Designing a minibinder against a Uma2 family endonuclease

The target is a Uma2 family endonuclease from Chloroflexota.

Target sequence: MVDTLTTQMTAAEFFELPETNQPTQLIDGELIVAASPIPYHQELSGNFFIGVKGIIPNGKVYFSPLDLYLDDANVPQPDLIWVAADGRCLITPKRFEGPPELIIEILSPGTARVDKIRKYRLYERHGVSEYWIVNAEERYVEVFTLVDGRYSLYGVFDEETPLTSPRLGATLDLKAIFT

Starting binder sequence: MTKAELERLKRLERRLEAFFKKYGYDKEPGIENLDFSKKEAHDHIHERANDDDFLAFGSDLSKFIRLKRKYLKALQ

The two are predicted to dock like this:
Amino acid sequence: MVDTLTTQMTAAEFFELPETNQPTQLIDGELIVAASPIPYHQELSGNFFIGVKGIIPNGKVYFSPLDLYLDDANVPQPDLIWVAADGRCLITPKRFEGPPELIIEILSPGTARVDKIRKYRLYERHGVSEYWIVNAEERYVEVFTLVDGRYSLYGVFDEETPLTSPRLGATLDLKAIFT
Amino acid sequence: MTKAELERLKRLERRLEAFFKKYGYDKEPGIENLDFSKKEAHDHIHERANDDDFLAFGSDLSKFIRLKRKYLKALQ
Repeated sequence: MVDTLTTQMTAAEFFELPETNQPTQLIDGELIVAASPIPYHQELSGNFFIGVKGIIPNGKVYFSPLDLYLDDANVPQPDLIWVAADGRCLITPKRFEGPPELIIEILSPGTARVDKIRKYRLYERHGVSEYWIVNAEERYVEVFTLVDGRYSLYGVFDEETPLTSPRLGATLDLKAIFT
Repeated sequence: MTKAELERLKRLERRLEAFFKKYGYDKEPGIENLDFSKKEAHDHIHERANDDDFLAFGSDLSKFIRLKRKYLKALQ
């Protein structure tokens, strides 16, 4: 844990920021502004939305842009979430609050450290049951599940190995996703 | 499986063995017998690794798993 002496932004301050066309999120009090996603990232987001929506047992699937309030220092903007009917994530008029049962992050240039380290640890400690990290460049998905409060690599899936999800209780054909 | 893919698999194998040696994981013999579905091996590295090694190990592991599958399938 790195102690910082710099001014840190709260979620309340984050929600008061002017609207922007760039993806923004608050991670450990740090405002992170990302480059606009490339067309393939947006295409994958849409394909994942369709695919996952077709296999969820209940609840709803949402995709970015969205604000996920987790605590006063953390408002990530995940690419996709599944809000299970029996889960802890609340849908409010303005935002999502609390851990969804599934988060999907699609890697883009420069986001690997945030997604694979900072968001990984954030989602783990907040109890997000299942976390998918999508490597768009190499066309595979890492699925992590919580085991005794810690993420464990459940499996690595690709166009030749259909994705299985223990929390969804279903399989997703990745050939249709990585077009 | 191409010659380049086989060379990449061997390189990833060496890198993963180096991570296990660096962090003192010795509960499983050799990389060829690794069961990466087991929490113990994954947790051992992730609990001890600095951020750069955490990132590198995870990436190497996932690529290794995929290439190993392809290699085993090519033997059928």

All structures and effects on binding described here are computed rather than measured.

1. Problem: The starting design is the first incumbent. Its K73, in helix 3, only grazes target E160. What does K73H do? Solution: The change is predicted to be harmless, but brings no gain and is not kept. H73 has no lasting contact with the target, and the lysine's glancing one probably contributes little here.

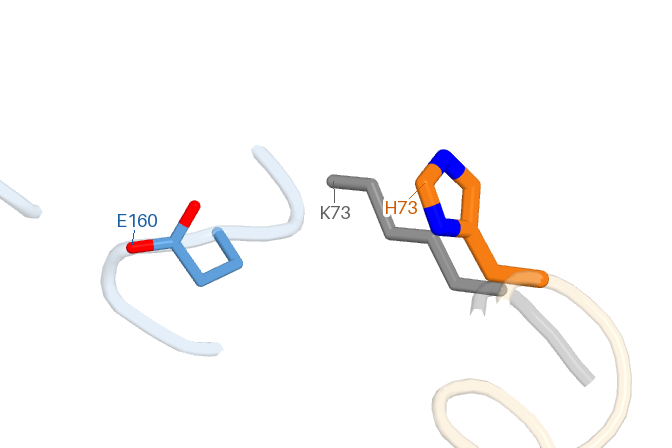
K73H near target E160, with the old side chain in gray, the new one in orange and target residues in blue. Dashes in these pictures mark polar contacts in a single prediction; the text goes by what most predictions agree on, which may be fewer bonds.

2. Problem: In binder helix 3, F54 rests against target I117 and Y120, while S62 sits against target Y140, E142 and V156 and hydrogen-bonds to E142. How does a mutant with F54A and S62W fare? Solution: It is predicted to bind far worse, so the incumbent stays. The mutant cannot be placed reliably on the target. Alanine may leave a hydrophobic patch uncovered, and tryptophan may overfill the serine's space, but their effects cannot be separated.

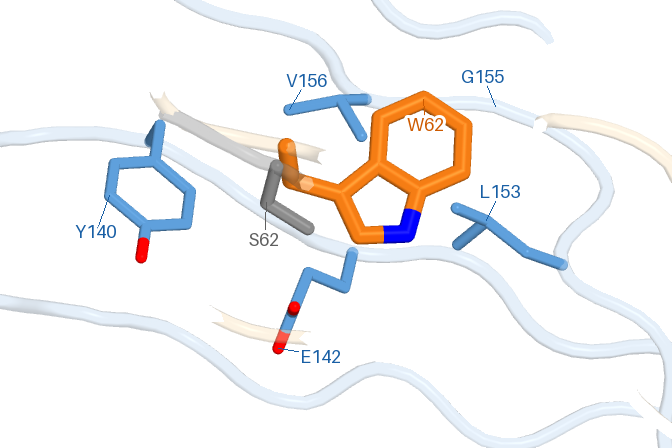
S62W, with the mutant laid onto the earlier design's pose, among target Y140, E142, L153 and V156.

3. Problem: Binder D51 leans on target I117, whereas L72, also in helix 3, has no regular target partner. What follows from D51P with L72R? Solution: The pair is predicted to be harmful and is dropped. P51 still meets I117, and R72 finds no partner. Binder H46 gains contacts with target R121 and F144, but binder R8 loses its salt bridge to target E138, and binder S62 and K63 lose packing against target E142 and E138, respectively. Proline's rigid backbone might shift the helix, though neither change is tested alone.

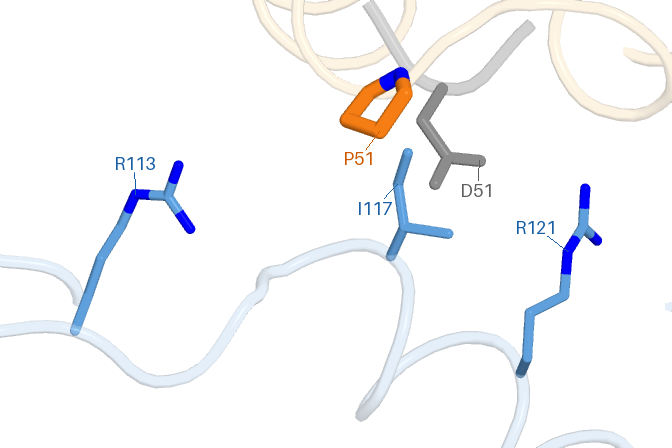
D51P beside target R113, I117 and R121.

4. Problem: Binder H46, in helix 2, touches target Y120. Binder R66, in helix 3, lies across target Y140, V156 and D158, forming a salt bridge with the last. What happens with H46K and R66L? Solution: This mutant is expected to be a stronger binder and becomes the incumbent. K46 stays against Y120, hydrogen-bonds to it and to the backbone of target Y151, and forms a salt bridge with target E124, although it also nears the positive target R150. L66 keeps the arginine's neighbors without the salt bridge. The gain may come from the lysine's polar bonds, from leucine suiting a largely hydrophobic patch, or from both.

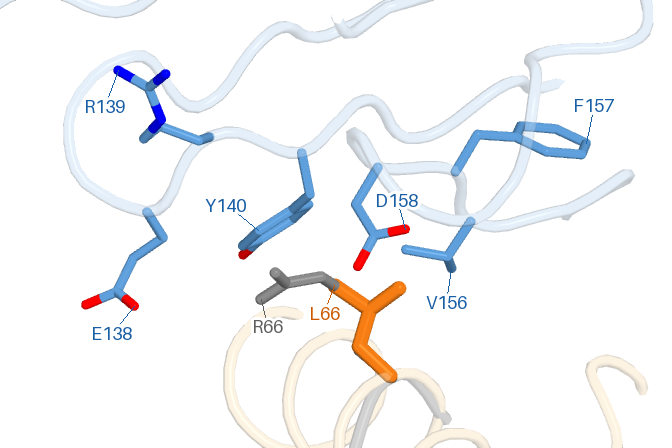
R66L with target Y140, V156, D158 and their neighbors.

5. Problem: Binder D43, in helix 2, hydrogen-bonds to target S152. Does D43S make a difference? Solution: Predicted binding is about the same, and the incumbent stands. The shorter S43 no longer holds on to the target, and binder K39, H42 and L55 each lose some packing. The hydrogen bond appears dispensable, perhaps because water can replace it.

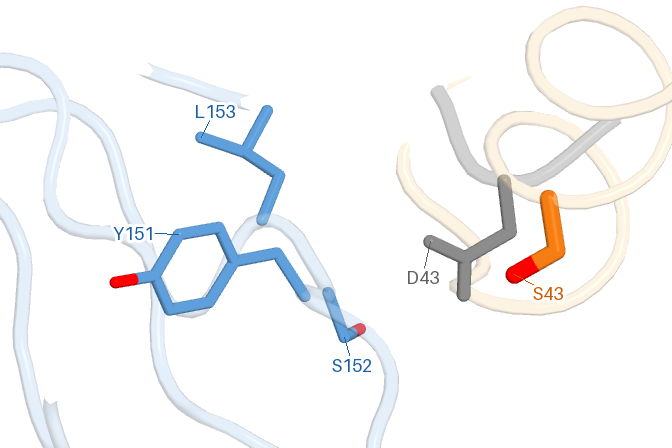
D43S next to target Y151, S152 and L153.

6. Problem: Binder S62 hydrogen-bonds to target E142 beside Y140 and V156, and binder L66, a turn along helix 3, covers target Y140, V156 and D158. What is the effect of S62K with L66I? Solution: The changes are predicted to destabilize the complex greatly, and neither is kept. No dependable bound arrangement emerges. Lysine could in principle pair with E142, but may be too long for the space. It is the more drastic change, although the branched isoleucine could share the blame.

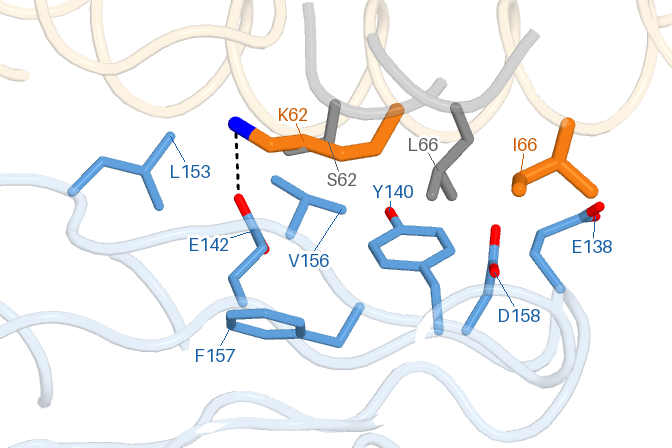
S62K and L66I facing target Y140, E142, V156 and D158.

7. Problem: Binder S59, in helix 3, brushes target K116 and Y140, and binder L66 still meets target Y140, V156 and D158. How do S59D and L66V compare with the incumbent? Solution: Together they are predicted to be harmless, with no advantage, so the incumbent remains. D59 forms a salt bridge with K116, while the smaller V66 reaches only Y140. The new charge pair may offset lost packing, or both may matter little.

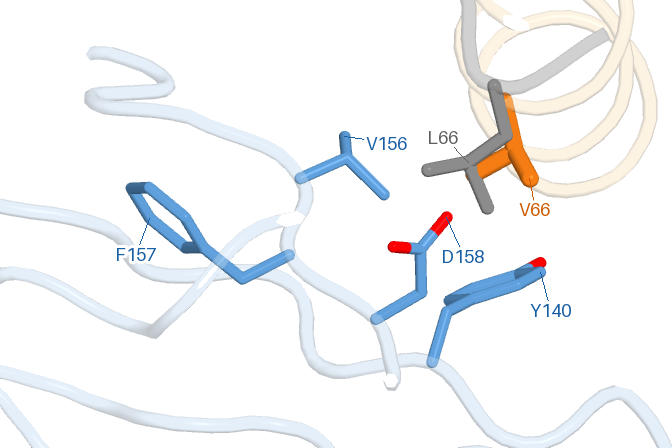
L66V near target Y140, V156, F157 and D158.

8. Problem: Binder K39, in helix 2, lies along target L153 and Y154 and hydrogen-bonds to the backbone of Y154. What comes of K39W? Solution: The mutant is expected to bind about as well as the incumbent and is set aside. W39 keeps only the L153 contact. Elsewhere, binder D51 gains packing against target I117, while binder R69 loses a hydrogen bond to target T161, among other shifts. The lysine's hold on Y154 seems unnecessary.

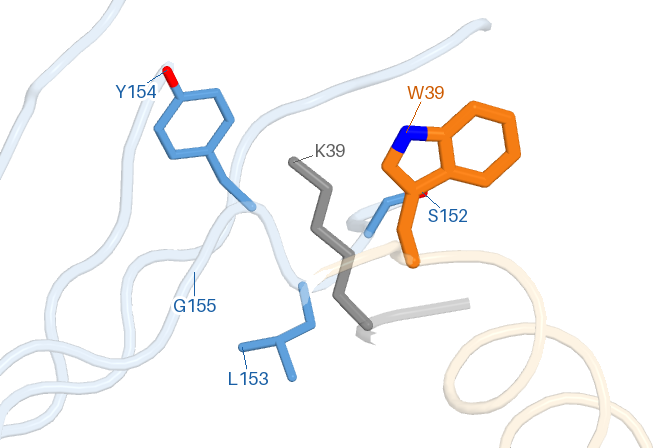
K39W alongside target S152, L153, Y154 and G155.

9. Problem: Binder S62 nestles among target Y140, E142 and V156, hydrogen-bonded to E142. What does S62V do on its own? Solution: It is predicted to be very harmful, and serine stays. The mutant has no trustworthy position on the target. Valine is only modestly larger, but it is branched and lacks a hydroxyl, so crowding, the lost hydrogen bond or both are plausible causes. A need for a small polar residue would also fit the mutants carrying tryptophan and lysine here.

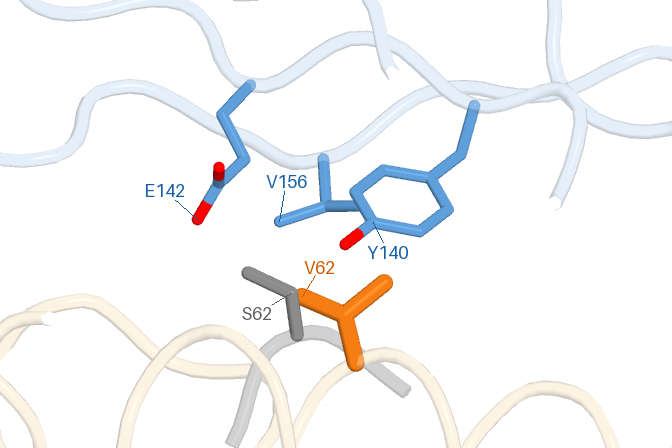
S62V among target Y140, E142 and V156.

10. Problem: In the incumbent's helix 3, D51 and D52 form salt bridges with target R121 and R113, respectively. What results from D51W with D52E? Solution: This mutant is expected to be a weaker binder and is not carried forward. E52 preserves the bridge to R113, while W51 trades its charge pair for packing against target I117, Y120 and R121. Binder F54 loses target I117, and binder L55 loses target A112. The bulky ring may displace its neighbors, though E52 could also contribute.

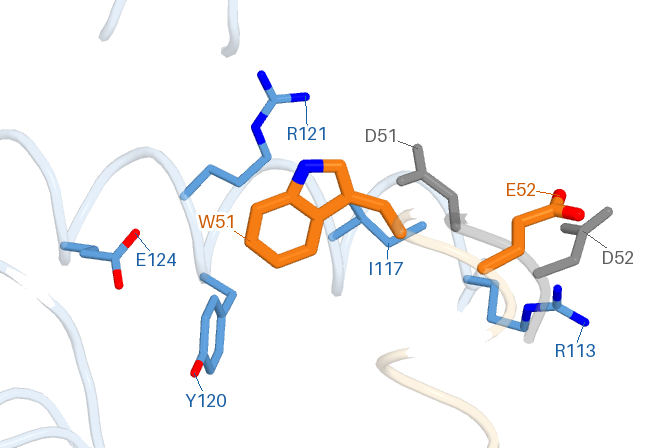
D51W and D52E opposite target R113, I117, Y120 and R121.

11. Problem: Binder H42, in helix 2, presses against target F144 and L153, and binder S59 lightly contacts target K116 and Y140. Where do H42L and S59W leave the design? Solution: Predicted binding hardly moves, and the incumbent is retained. W59 spreads over target L107, A112 and K116, but L42 only skims target S152 and L153, and binder D43 loses its hydrogen bond. Added surface on one helix may balance a looser fit on the other.

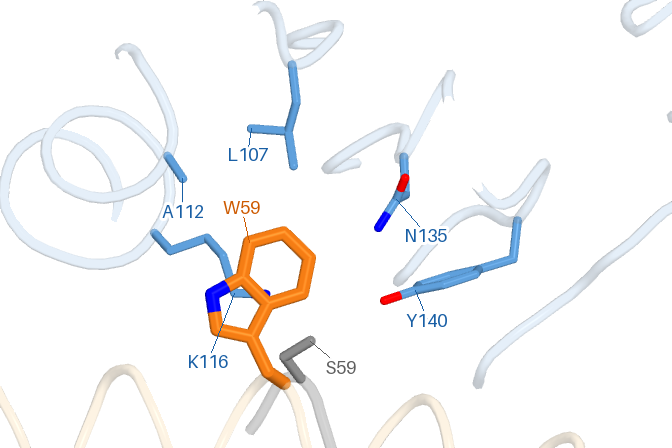
S59W with target L107, A112, K116 and Y140.

12. Problem: Binder D43 still hydrogen-bonds to target S152 in the incumbent. How does D43T turn out? Solution: Like serine, threonine is predicted to be harmless here, and it too is not adopted. T43 makes only faint contact with S152, and binder K46 loses its hydrogen bond to target Y120. Again, the aspartate's bond seems to count for little.

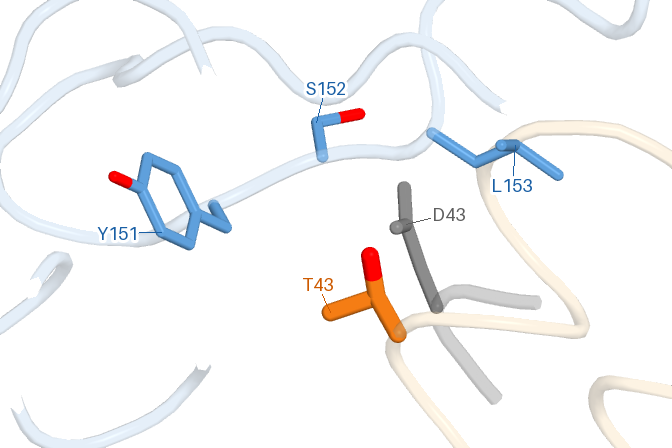
D43T beside target Y151, S152 and L153.

13. Problem: In binder helix 3, F54 contacts target I117 and Y120, and K63 rests on target E138 and Y140. What do F54M and K63L do together? Solution: They are predicted to leave the complex about as stable as before, so the incumbent holds. M54 keeps I117 but not Y120, and L63 has the same partners as the lysine. A sizable hydrophobic side chain may suffice at position 54, and position 63 probably works more through its carbon chain than its charge.

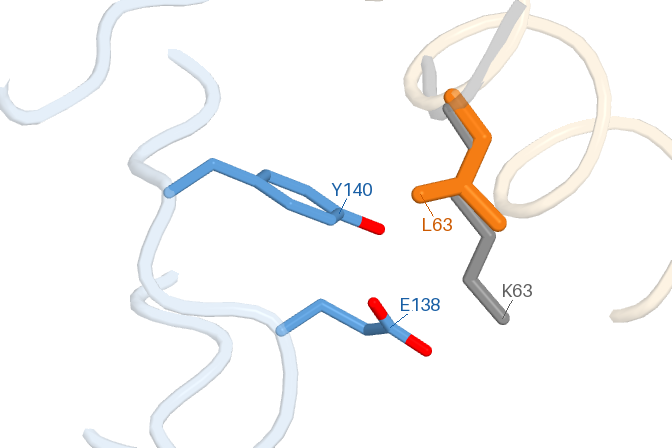
K63L against target E138 and Y140.

14. Problem: Binder K27 lies in a loop with no persistent target contact, while binder L66 touches target Y140, V156 and D158. What is the outcome of K27G with L66V? Solution: The mutant is predicted to bind better, and both changes pass into the new incumbent. G27 has no target partner either, and V66 meets only Y140. Elsewhere, binder K73 gains a salt bridge with target E160, and binder D51 settles against target I117. The changed residues' own contacts do not explain the gain. L66V brought no benefit alongside S59D, which hints at a role for glycine's flexible backbone, but no mutant isolates it.

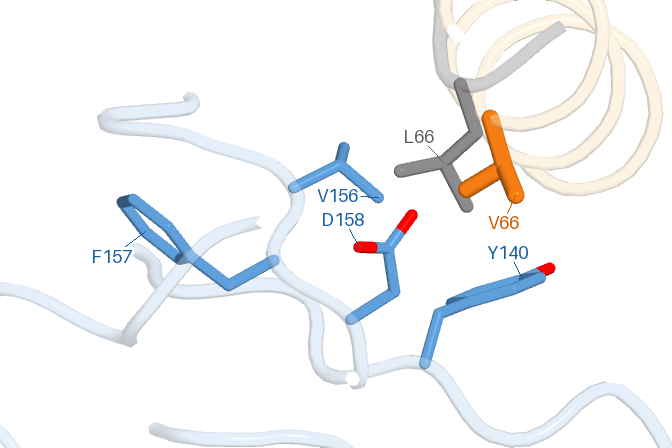
L66V facing target Y140, V156, F157 and D158.

15. Problem: Binder K38, in helix 2, makes glancing contact with target L153, Y154 and G155. How does K38P fare? Solution: The change is predicted to stabilize the complex and is kept. P38 itself only grazes L153, but binder H42 gains a hydrogen bond to target Y120 and packing against target S152. Proline restricts the backbone and may set helix 2 in a more favorable position.

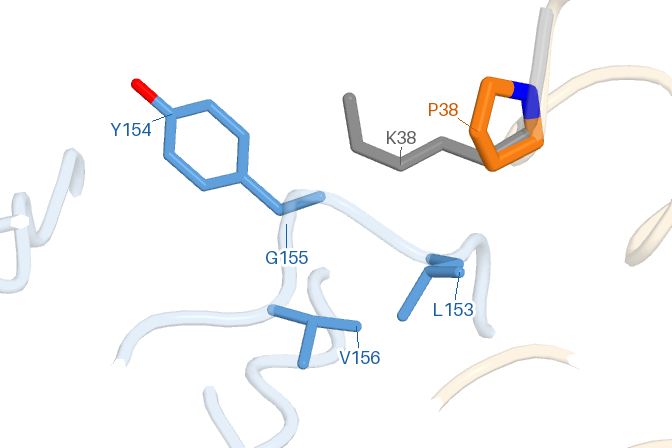
K38P near target L153, Y154, G155 and V156.

The best design overall carries K27G, K38P, H46K and R66V, the last by way of leucine. It is predicted to bind far better than the start, and its interface is modelled with confidence.

Final binder sequence: MTKAELERLKRLERRLEAFFKKYGYDGEPGIENLDFSPKEAHDHIKERANDDDFLAFGSDLSKFIVLKRKYLKALQ

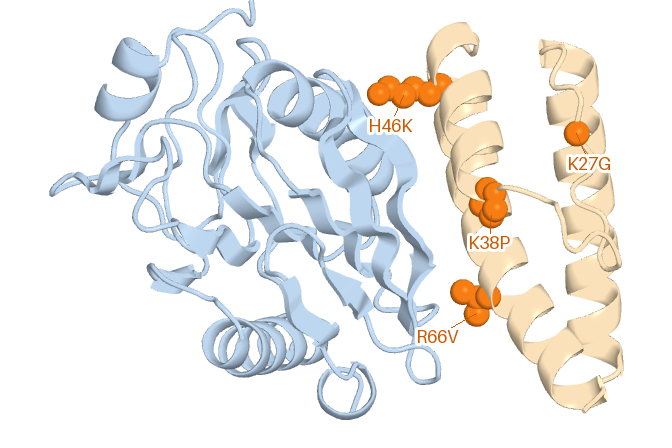
The whole final complex, with the target in pale blue, the binder in pale orange and the side chains that differ from the start as orange spheres.

For this target, the predictions most clearly favor a small polar serine at binder position 62, hydrogen-bonded to target E142 between Y140 and V156. They also favor moderate hydrophobic side chains at binder position 66, against target Y140, and accept phenylalanine or methionine at 54, against target I117, although these were only tested alongside other changes. Complementary charges surround these contacts in the best model: binder D51 and D52 pair with target R121 and R113, while binder R8, K46, R69 and K73 pair with target E138, E124, D158 and E160. Proline is favored at binder position 38, whereas 39 and 43 tolerate the alternatives tried. The predictions argue against larger or branched residues at binder position 62 and, less certainly because the changes came in pairs, against proline or tryptophan at 51 and alanine at 54.